# Tuning an antibody Fv against a transposase helix-turn-helix domain

The starting design was an antibody Fv aimed at a transposase putative helix-turn-helix domain-containing protein from Cyanophyceae. All structures and binding outcomes here are predictions, with no experiments behind them.

Target sequence: MLHKAVQVRLYPSQQQILLAQTFGRARWWWNYALNKSIGTYKQTGKRLGQLALNALLPKLKKAEDTCWLANCYSQVLQATTLNLTTAYKNFFDKRAGFPKFKSK

Starting design: VH: QVQLVQSGAEVKKPGASVKLSCKASGYTFTDHIIHWVRQAPGQSLEWLGWINAPFDSTQYSQKFQDRVTITRDTSARTSYMELSSLRSGDTAVYFCARHENNDGGTYLGYWGKGTLVTVSS VL: DIQMTQSPDSLAVSLGERATINCKSSQSLFDADYGNNDLAWYQQKPGQPPKVLIYWASNRVSGVPDRFSASGSGTDFTLTISSLQAADVAVYYCHQSKSPRHTFGQGTKVEIK

Co-folded model of the target and the binder:
Amino acid sequence: MLHKAVQVRLYPSQQQILLAQTFGRARWWWNYALNKSIGTYKQTGKRLGQLALNALLPKLKKAEDTCWLANCYSQVLQATTLNLTTAYKNFFDKRAGFPKFKSK
Amino acid sequence: QVQLVQSGAEVKKPGASVKLSCKASGYTFTDHIIHWVRQAPGQSLEWLGWINAPFDSTQYSQKFQDRVTITRDTSARTSYMELSSLRSGDTAVYFCARHENNDGGTYLGYWGKGTLVTVSS
Amino acid sequence: DIQMTQSPDSLAVSLGERATINCKSSQSLFDADYGNNDLAWYQQKPGQPPKVLIYWASNRVSGVPDRFSASGSGTDFTLTISSLQAADVAVYYCHQSKSPRHTFGQGTKVEIK
Repeated sequence: MLHKAVQVRLYPSQQQILLAQTFGRARWWWNYALNKSIGTYKQTGKRLGQLALNALLPKLKKAEDTCWLANCYSQVLQATTLNLTTAYKNFFDKRAGFPKFKSK
Repeated sequence: QVQLVQSGAEVKKPGASVKLSCKASGYTFTDHIIHWVRQAPGQSLEWLGWINAPFDSTQYSQKFQDRVTITRDTSARTSYMELSSLRSGDTAVYFCARHENNDGGTYLGYWGKGTLVTVSS
Repeated sequence: DIQMTQSPDSLAVSLGERATINCKSSQSLFDADYGNNDLAWYQQKPGQPPKVLIYWASNRVSGVPDRFSASGSGTDFTLTISSLQAADVAVYYCHQSKSPRHTFGQGTKVEIK
């Protein structure tokens, strides 16, 4: 009797776990793409655009260390790319500081 | 007002080195790349290289990479270009210029007046 | 390095007439990521530094008169002065930024005929 009531109250966390995994994967991709963009800008004087950044994802999805990216909706990863390239544009347009790595 | 103020004319002998300066004002120095471009009298523009002021990274012309060094001092808002093992063919006006439009396209929108370097034996 | 070749080396044009300058690169200047060609055009008068006219192959810089226009893509580019004025007597350079190692064309001298 009480077991059923406790069971129902204990299951709302499933959506919170999925959201936390989505944020963690988006944060990882942001940091990876930012690091690549910094390296490219240092070496070439150009930043990686949205198309070039998104083109990294197929290779990462096949690599052992990063194949878990294949379990992410591509729309979430592509939205993260757009947010990063927007942050770069805001920096170069002098509306914001340089994009920062994200933690936790 | 963006300004690039270059050091005065230099006279050098073959085999010497020269170090030229380009002092920037009117903008945040560490937001921009600085290029160095030279022009011998009556001749074409020659690109020497650039320095990425925020990251202290450089790219050099293949022709000059063994003799040119581009540096910067962020506290002085100044870029330097040093050319070594000078020869008479290095007689030229040396320009610095600021890199514009980092978002794919690039042009040199602001130029110093240039520094004449004369190499004579 | 990407080689940039201009033609002609010099050009004499009557006042009010059209001047056309060509620039050819040894490699494509098209940047697929931005959808633009990394080519700029500069004007240089004696005793002065160069002044930018055009970037992205066809985009006129603010303050440049509209008699200056440019076109082209890939490896072939053109600068046009639709009605030459005395103030347009200068040397014109194309400039590629597709490679991290930039290069200029050799220049085209424009004179009044």

Binder residues carry H: (heavy chain) or L: (light chain) and are numbered sequentially along each chain. Target residues have no prefix.

The Fv sat over the end of a target helix, I38 to T44, and the loop that follows. CDR-H2 lay along the helix, and H:I33 rested against Y41 and G45. In the loop, L:D31 and L:D38 formed salt bridges with K46, as H:D103 did with R47. To one side, CDR-H1 reached K94. Each candidate was compared with the parent sequence, the best design up to that point.

## The helix end and the basic loop

Following H:I33L + H:D103Q, the complex showed impaired predicted binding. No reliable pose emerged. Leucine branches differently from isoleucine and may have fitted less well against Y41 and G45, while glutamine lacked the charge that had paired with R47.

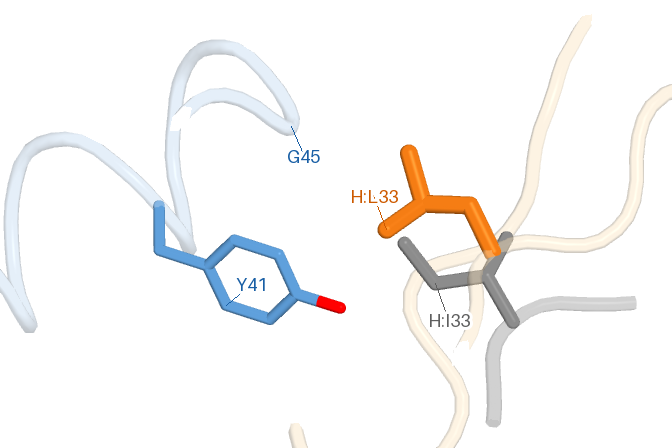
H:I33L beside target Y41 and G45, with the old side chain gray, the new one orange and the target blue, as in all close-ups. Each close-up shows one of several predicted models, with close polar atoms joined by dashes; the text goes by what most predictions agree on, which may be fewer bonds.

H:N52D + L:D38S strongly disfavored binding in the model. The candidate could not be placed with confidence. H:N52 had hydrogen-bonded to the Y41 backbone, and aspartate cannot donate such a bond to a carbonyl. Serine also removed a negative charge beside K46.

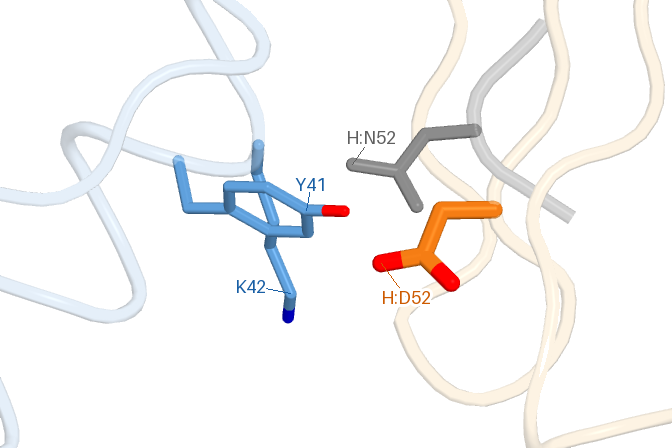
H:N52D with target Y41 and K42.

With H:D103Q + L:D38S, the Fv was predicted to bind about as well as the parent sequence, which was retained. H:Q103 gave up the R47 salt bridge and only grazed D93, while L:S38 replaced its salt bridge to K46 with a hydrogen bond. Since these substitutions were tolerated together, H:I33L and H:N52D were the likelier causes of the earlier losses.

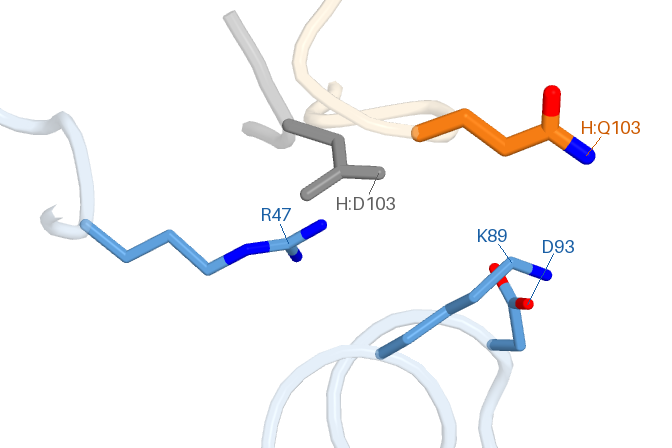
H:D103Q with target R47, K89 and D93.

Adopting H:F55Y + H:T106I was expected to hold the target more tightly, and this candidate became the parent sequence. Tyrosine covered I38, Y41 and K42 just as phenylalanine had. Threonine had made no lasting contact, but H:I106 packed against K46. A lysine has a long hydrocarbon stem beneath its charge, so burying it was a plausible source of the gain, although neither substitution was tested alone.

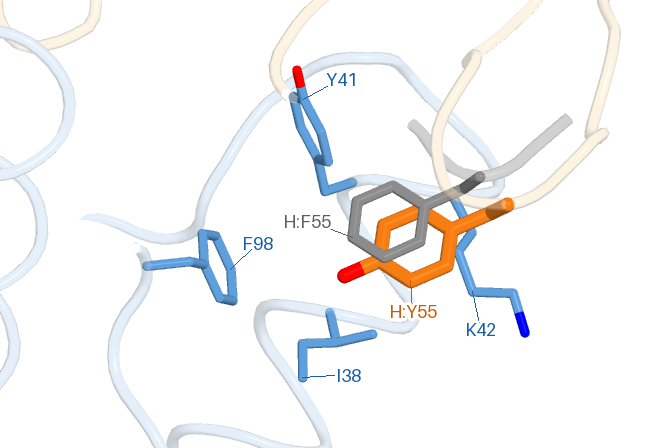
H:F55Y with target I38, Y41, K42 and F98.

## CDR-L1 and its partners along the loop

After H:N101A + L:D33Y, predicted binding was weaker. In the parent sequence, L:D33 nestled against G49 and A52 and hydrogen-bonded to their backbone, a natural role for a short carboxylate at the start of a helix. Tyrosine kept only the packing on A52. H:A101 lost the asparagine's contact with F92 and merely brushed R47. New packing by L:Y34 along K46, R47 and L48 apparently did not compensate.

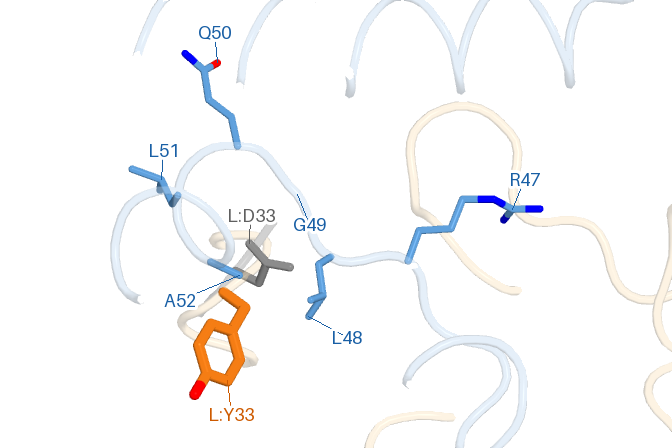
L:D33Y with the target stretch from R47 to A52.

H:N101T + L:D33A + L:D38R worked heavily against predicted binding. There was no dependable pose to inspect. Alanine could not reproduce the side-chain hydrogen bonds of L:D33, and threonine altered the contact with F92. Arginine placed a positive charge where L:D38 had paired with K46, probably a harsher change than the serine tolerated earlier.

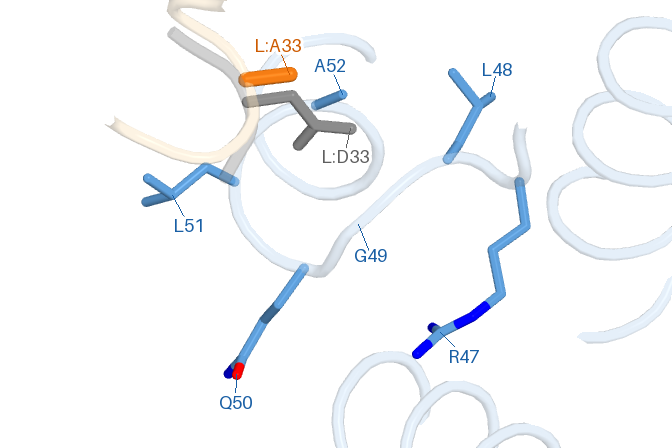
L:D33A, laid onto the parent's pose, with target R47 to A52.

As for H:I33T + H:I106P + L:K98L, the Fv was computed to bind far more loosely. Its placement was uncertain. Threonine offered Y41 and G45 a smaller, more polar surface, and proline may have both lost the K46 packing and distorted CDR-H3. L:K98 had bonded to K46 through its backbone, which leucine could in principle still do.

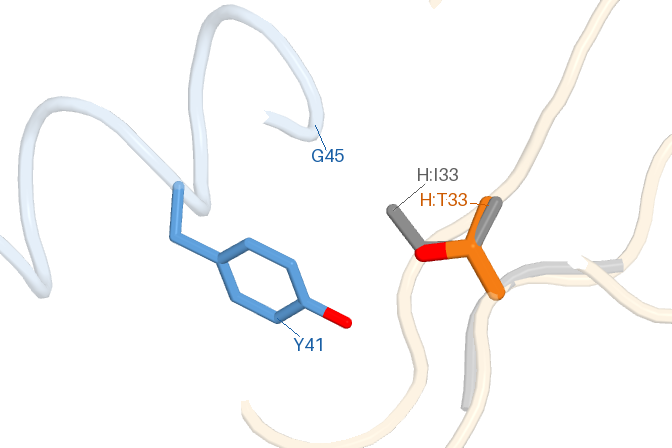
H:I33T, laid onto the parent's pose, with target Y41 and G45.

With L:D33P + L:K98L in place, the target was expected to be held more weakly. L:L98 did preserve the backbone bond to K46, which pointed toward the proline as the problem. L:P33 lost the hydrogen bonds and made only glancing contact with L51 and A52. L:Y34 shifted its packing from G49 to K46, R47 and L48, and H:N101 left F92.

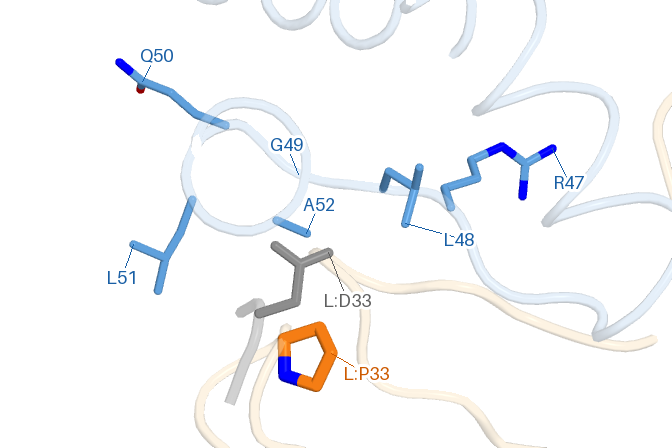
L:D33P with target R47 to A52.

Following H:D31E + H:I33P + L:D33E, modelled binding declined. H:E31 traded packing on F91 for a salt bridge with K94, but H:P33 scarcely reached Y41 and L:E33 scarcely reached A52. L:Y34 also lost its packing on G49, and L:P100 came away from T44. Glutamate kept the charge of L:D33 without its backbone bonds, suggesting that side-chain length mattered there.

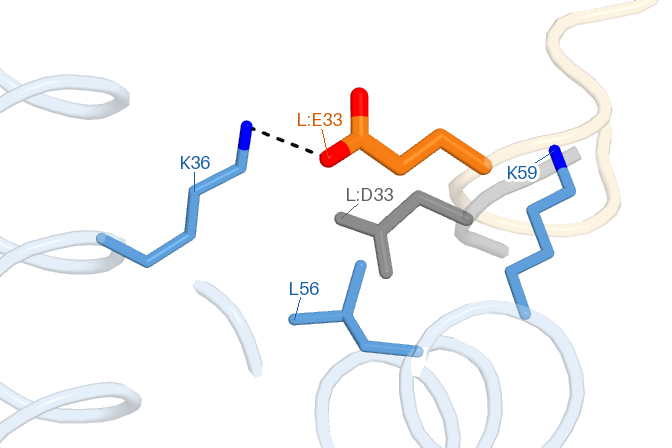
L:D33E, with the old binder laid onto the new pose, shown with target K36, L56 and K59.

## The helix face and the CDR3 loops

H:Y55W + L:Y34Q + L:P100Y disfavored binding in the prediction. Tryptophan kept the helix contacts and extended to F98, L:Y100 still packed on T44, and H:D103 gained a backbone bond to R47. However, L:Q34 lost the tyrosine's hydrogen bond to the R47 backbone and only skimmed R47, L48 and G49. That loss may have outweighed the additions, or the larger rings may have fitted poorly.

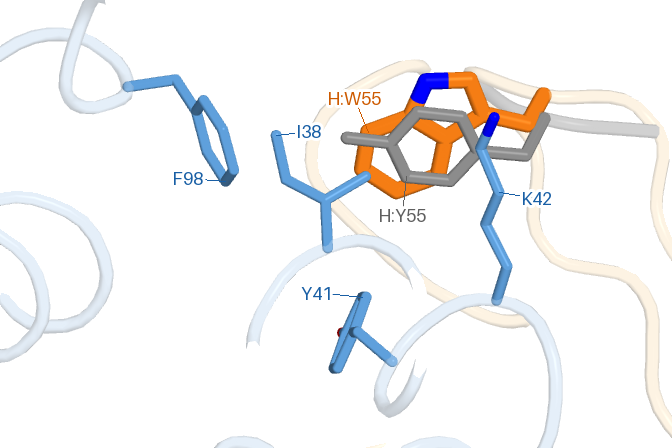
H:Y55W with target I38, Y41, K42 and F98.

Carrying H:Y55E + L:S97R, the Fv was predicted to bind much more loosely. The model settled on no trustworthy pose. Glutamate might have paired with K42, but it removed the ring covering I38 and Y41. Arginine brought bulk and positive charge to a position whose backbone had bonded to K46.

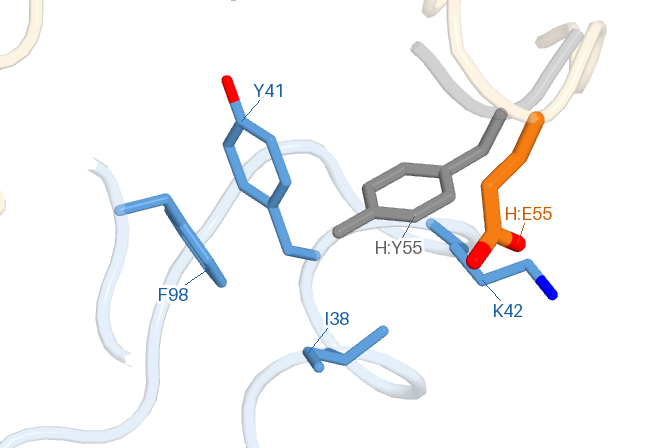
H:Y55E, laid onto the parent's pose, with target I38, Y41, K42 and F98.

Taking on H:H99Q + L:K98V was expected to tighten the hold on the target, and both were carried into the new parent sequence. H:Q99 kept the histidine's hydrogen bond to the G45 backbone, though not its packing, and L:V98 kept the backbone bond to K46. These contacts did not explain the gain. Removing a positive charge near the basic loop may have helped, although leucine had done so too in candidates that fared worse alongside other changes.

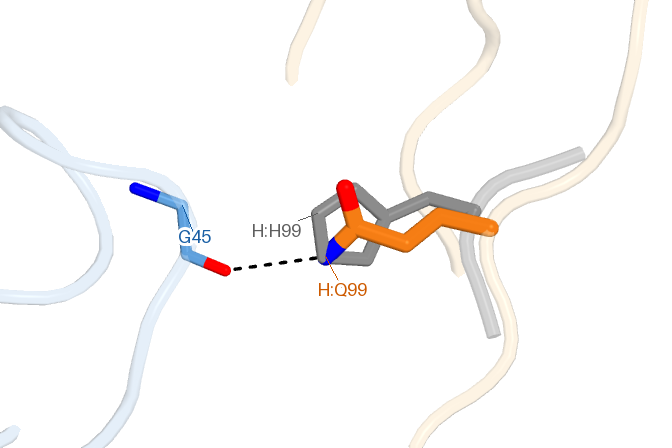
H:H99Q with target G45.

After H:W50V + H:Y55R + H:Q59H, the complex showed severely impaired predicted binding. No convincing pose was found. All the changes fell along the helix. Valine was probably too small to span Q43, T44 and G45 as tryptophan had, arginine put a positive charge near K42, and histidine may have missed the glutamine's bond to the Q43 backbone.

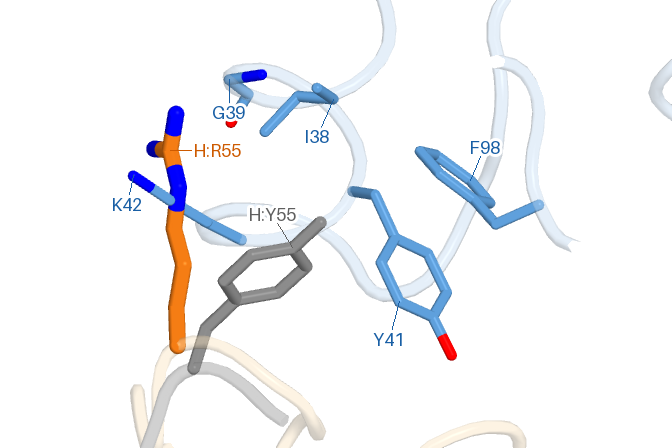
H:Y55R, laid onto the parent's pose, with target I38, G39, Y41, K42 and F98.

## Around Y41 and the phenylalanines

H:D31N + H:P54L had an essentially neutral influence on predicted binding and was not carried forward. H:N31 moved from F91 to F92, packing on it and bonding to its backbone. H:L54 lightly touched Y41 and F91, little more than proline had managed. Elsewhere, H:N101 moved from F92 to R47, L:Y34 gained a bond to the G49 backbone, and H:H32 lost its bond to K94, while H:R98 no longer sat near that like charge. The gains and losses seemed to cancel.

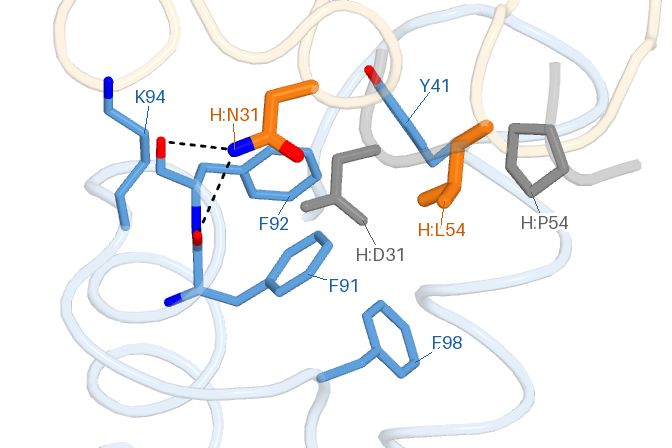
H:D31N and H:P54L with target Y41, F91, F92, K94 and F98.

In the case of H:D31E + H:Y55W, the Fv was computed to bind more loosely. H:E31 kept the packing on F91 and added a salt bridge to K94, while H:W55 covered the same helix residues as tyrosine. The contacts therefore offered no explanation. Each substitution had appeared in a weaker candidate before, and this pairing could not separate them.

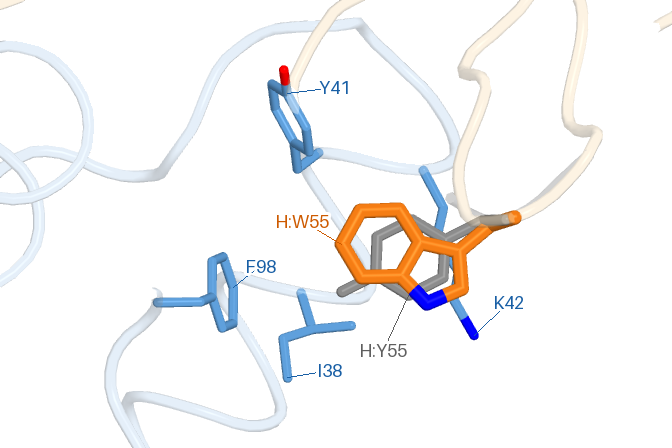
H:Y55W with target I38, Y41, K42 and F98.

Under H:Y55K + L:D31E, the target was expected to be held far more weakly. The pose was again unresolved. Lysine replaced the aromatic ring with a charge likely to repel K42, and the longer glutamate may have misaligned the salt bridge between L:D31 and K46.

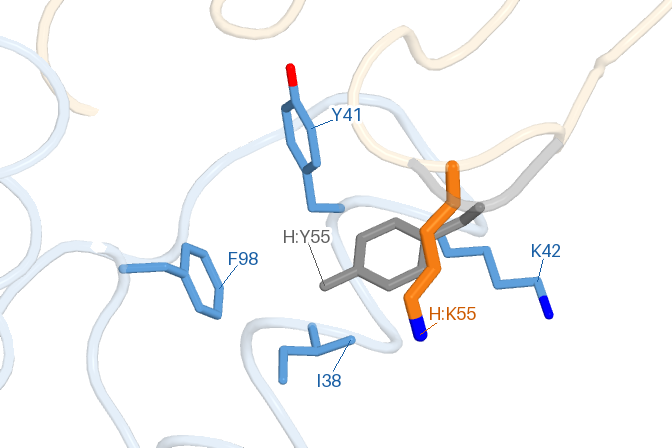
H:Y55K with target I38, Y41, K42 and F98.

Following H:P54R + H:Y55F + L:Y34E, the complex showed improved predicted binding, and the candidate became the parent sequence. Proline had only grazed Y41, whereas H:R54 packed on F98, as arginine readily does against aromatic rings. The restored H:F55 covered I38, Y41 and K42 and also reached F98. L:E34 exchanged the tyrosine's backbone bond and G49 packing for a salt bridge with R47, which neutral glutamine could not have formed. H:N101 also gained a bond to the G45 backbone. Any of these changes could have contributed.

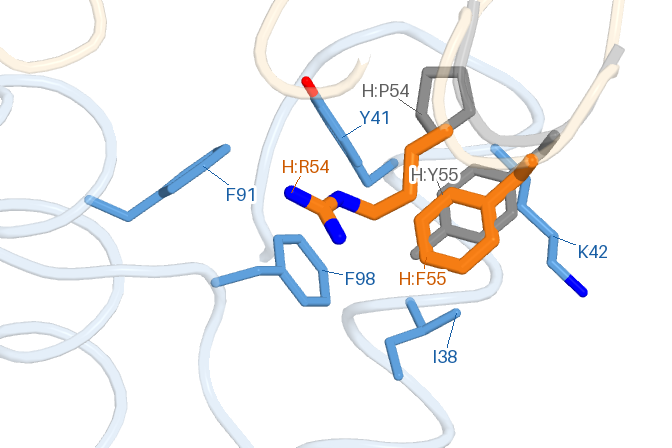
H:Y55F and H:P54R with target I38, Y41, K42, F91 and F98.

## The resulting interface

That last candidate was the best overall, with a confidently modelled interface and far better predicted binding than the start. It carried H:P54R + H:H99Q + H:T106I + L:Y34E + L:K98V, with position H:55 back at phenylalanine.

Final design: VH: QVQLVQSGAEVKKPGASVKLSCKASGYTFTDHIIHWVRQAPGQSLEWLGWINARFDSTQYSQKFQDRVTITRDTSARTSYMELSSLRSGDTAVYFCARQENNDGGIYLGYWGKGTLVTVSS VL: DIQMTQSPDSLAVSLGERATINCKSSQSLFDADEGNNDLAWYQQKPGQPPKVLIYWASNRVSGVPDRFSASGSGTDFTLTISSLQAADVAVYYCHQSVSPRHTFGQGTKVEIK

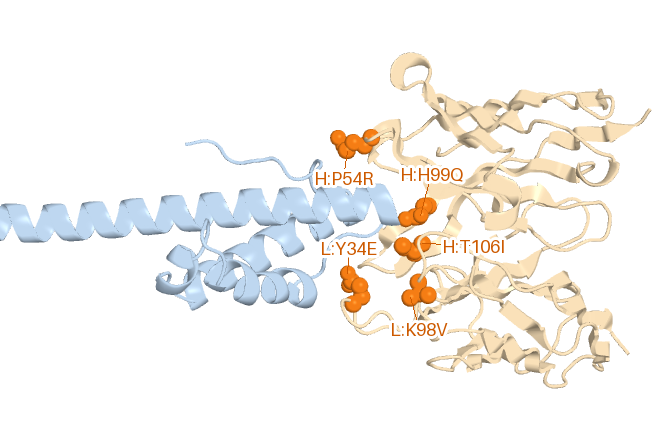
The whole final complex, with the target pale blue, the binder pale orange and side chains that differ from the start as orange spheres.

Along the target helix, the predictions favor nonpolar packing beside well-placed hydrogen bonds. This means phenylalanine or tyrosine at H:55, isoleucine at H:33 and tryptophan at H:50, with H:N52, H:S57 and H:Q59 bonding to the target backbone. Next to them, arginine at H:54 suits F98.

Around the basic loop, they favor acidic partners, with L:D31 and L:D38 for K46 and L:E34 for R47, although serine at L:38 was tolerated. K46 also takes packing from H:I106 and backbone bonds from L:S97 and L:V98, while G45 takes bonds from H:Q99 and H:N101. The backbone from G49 to A52 appears to want a short aspartate at L:33.

The changes to avoid, judged from combinations rather than single substitutions, are a charged residue or tryptophan at H:55, replacement of H:I33, H:N52 or L:D33, and arginine beside K46 at L:38 or L:97. An added contact, such as a salt bridge to K94, did not guarantee better predicted binding.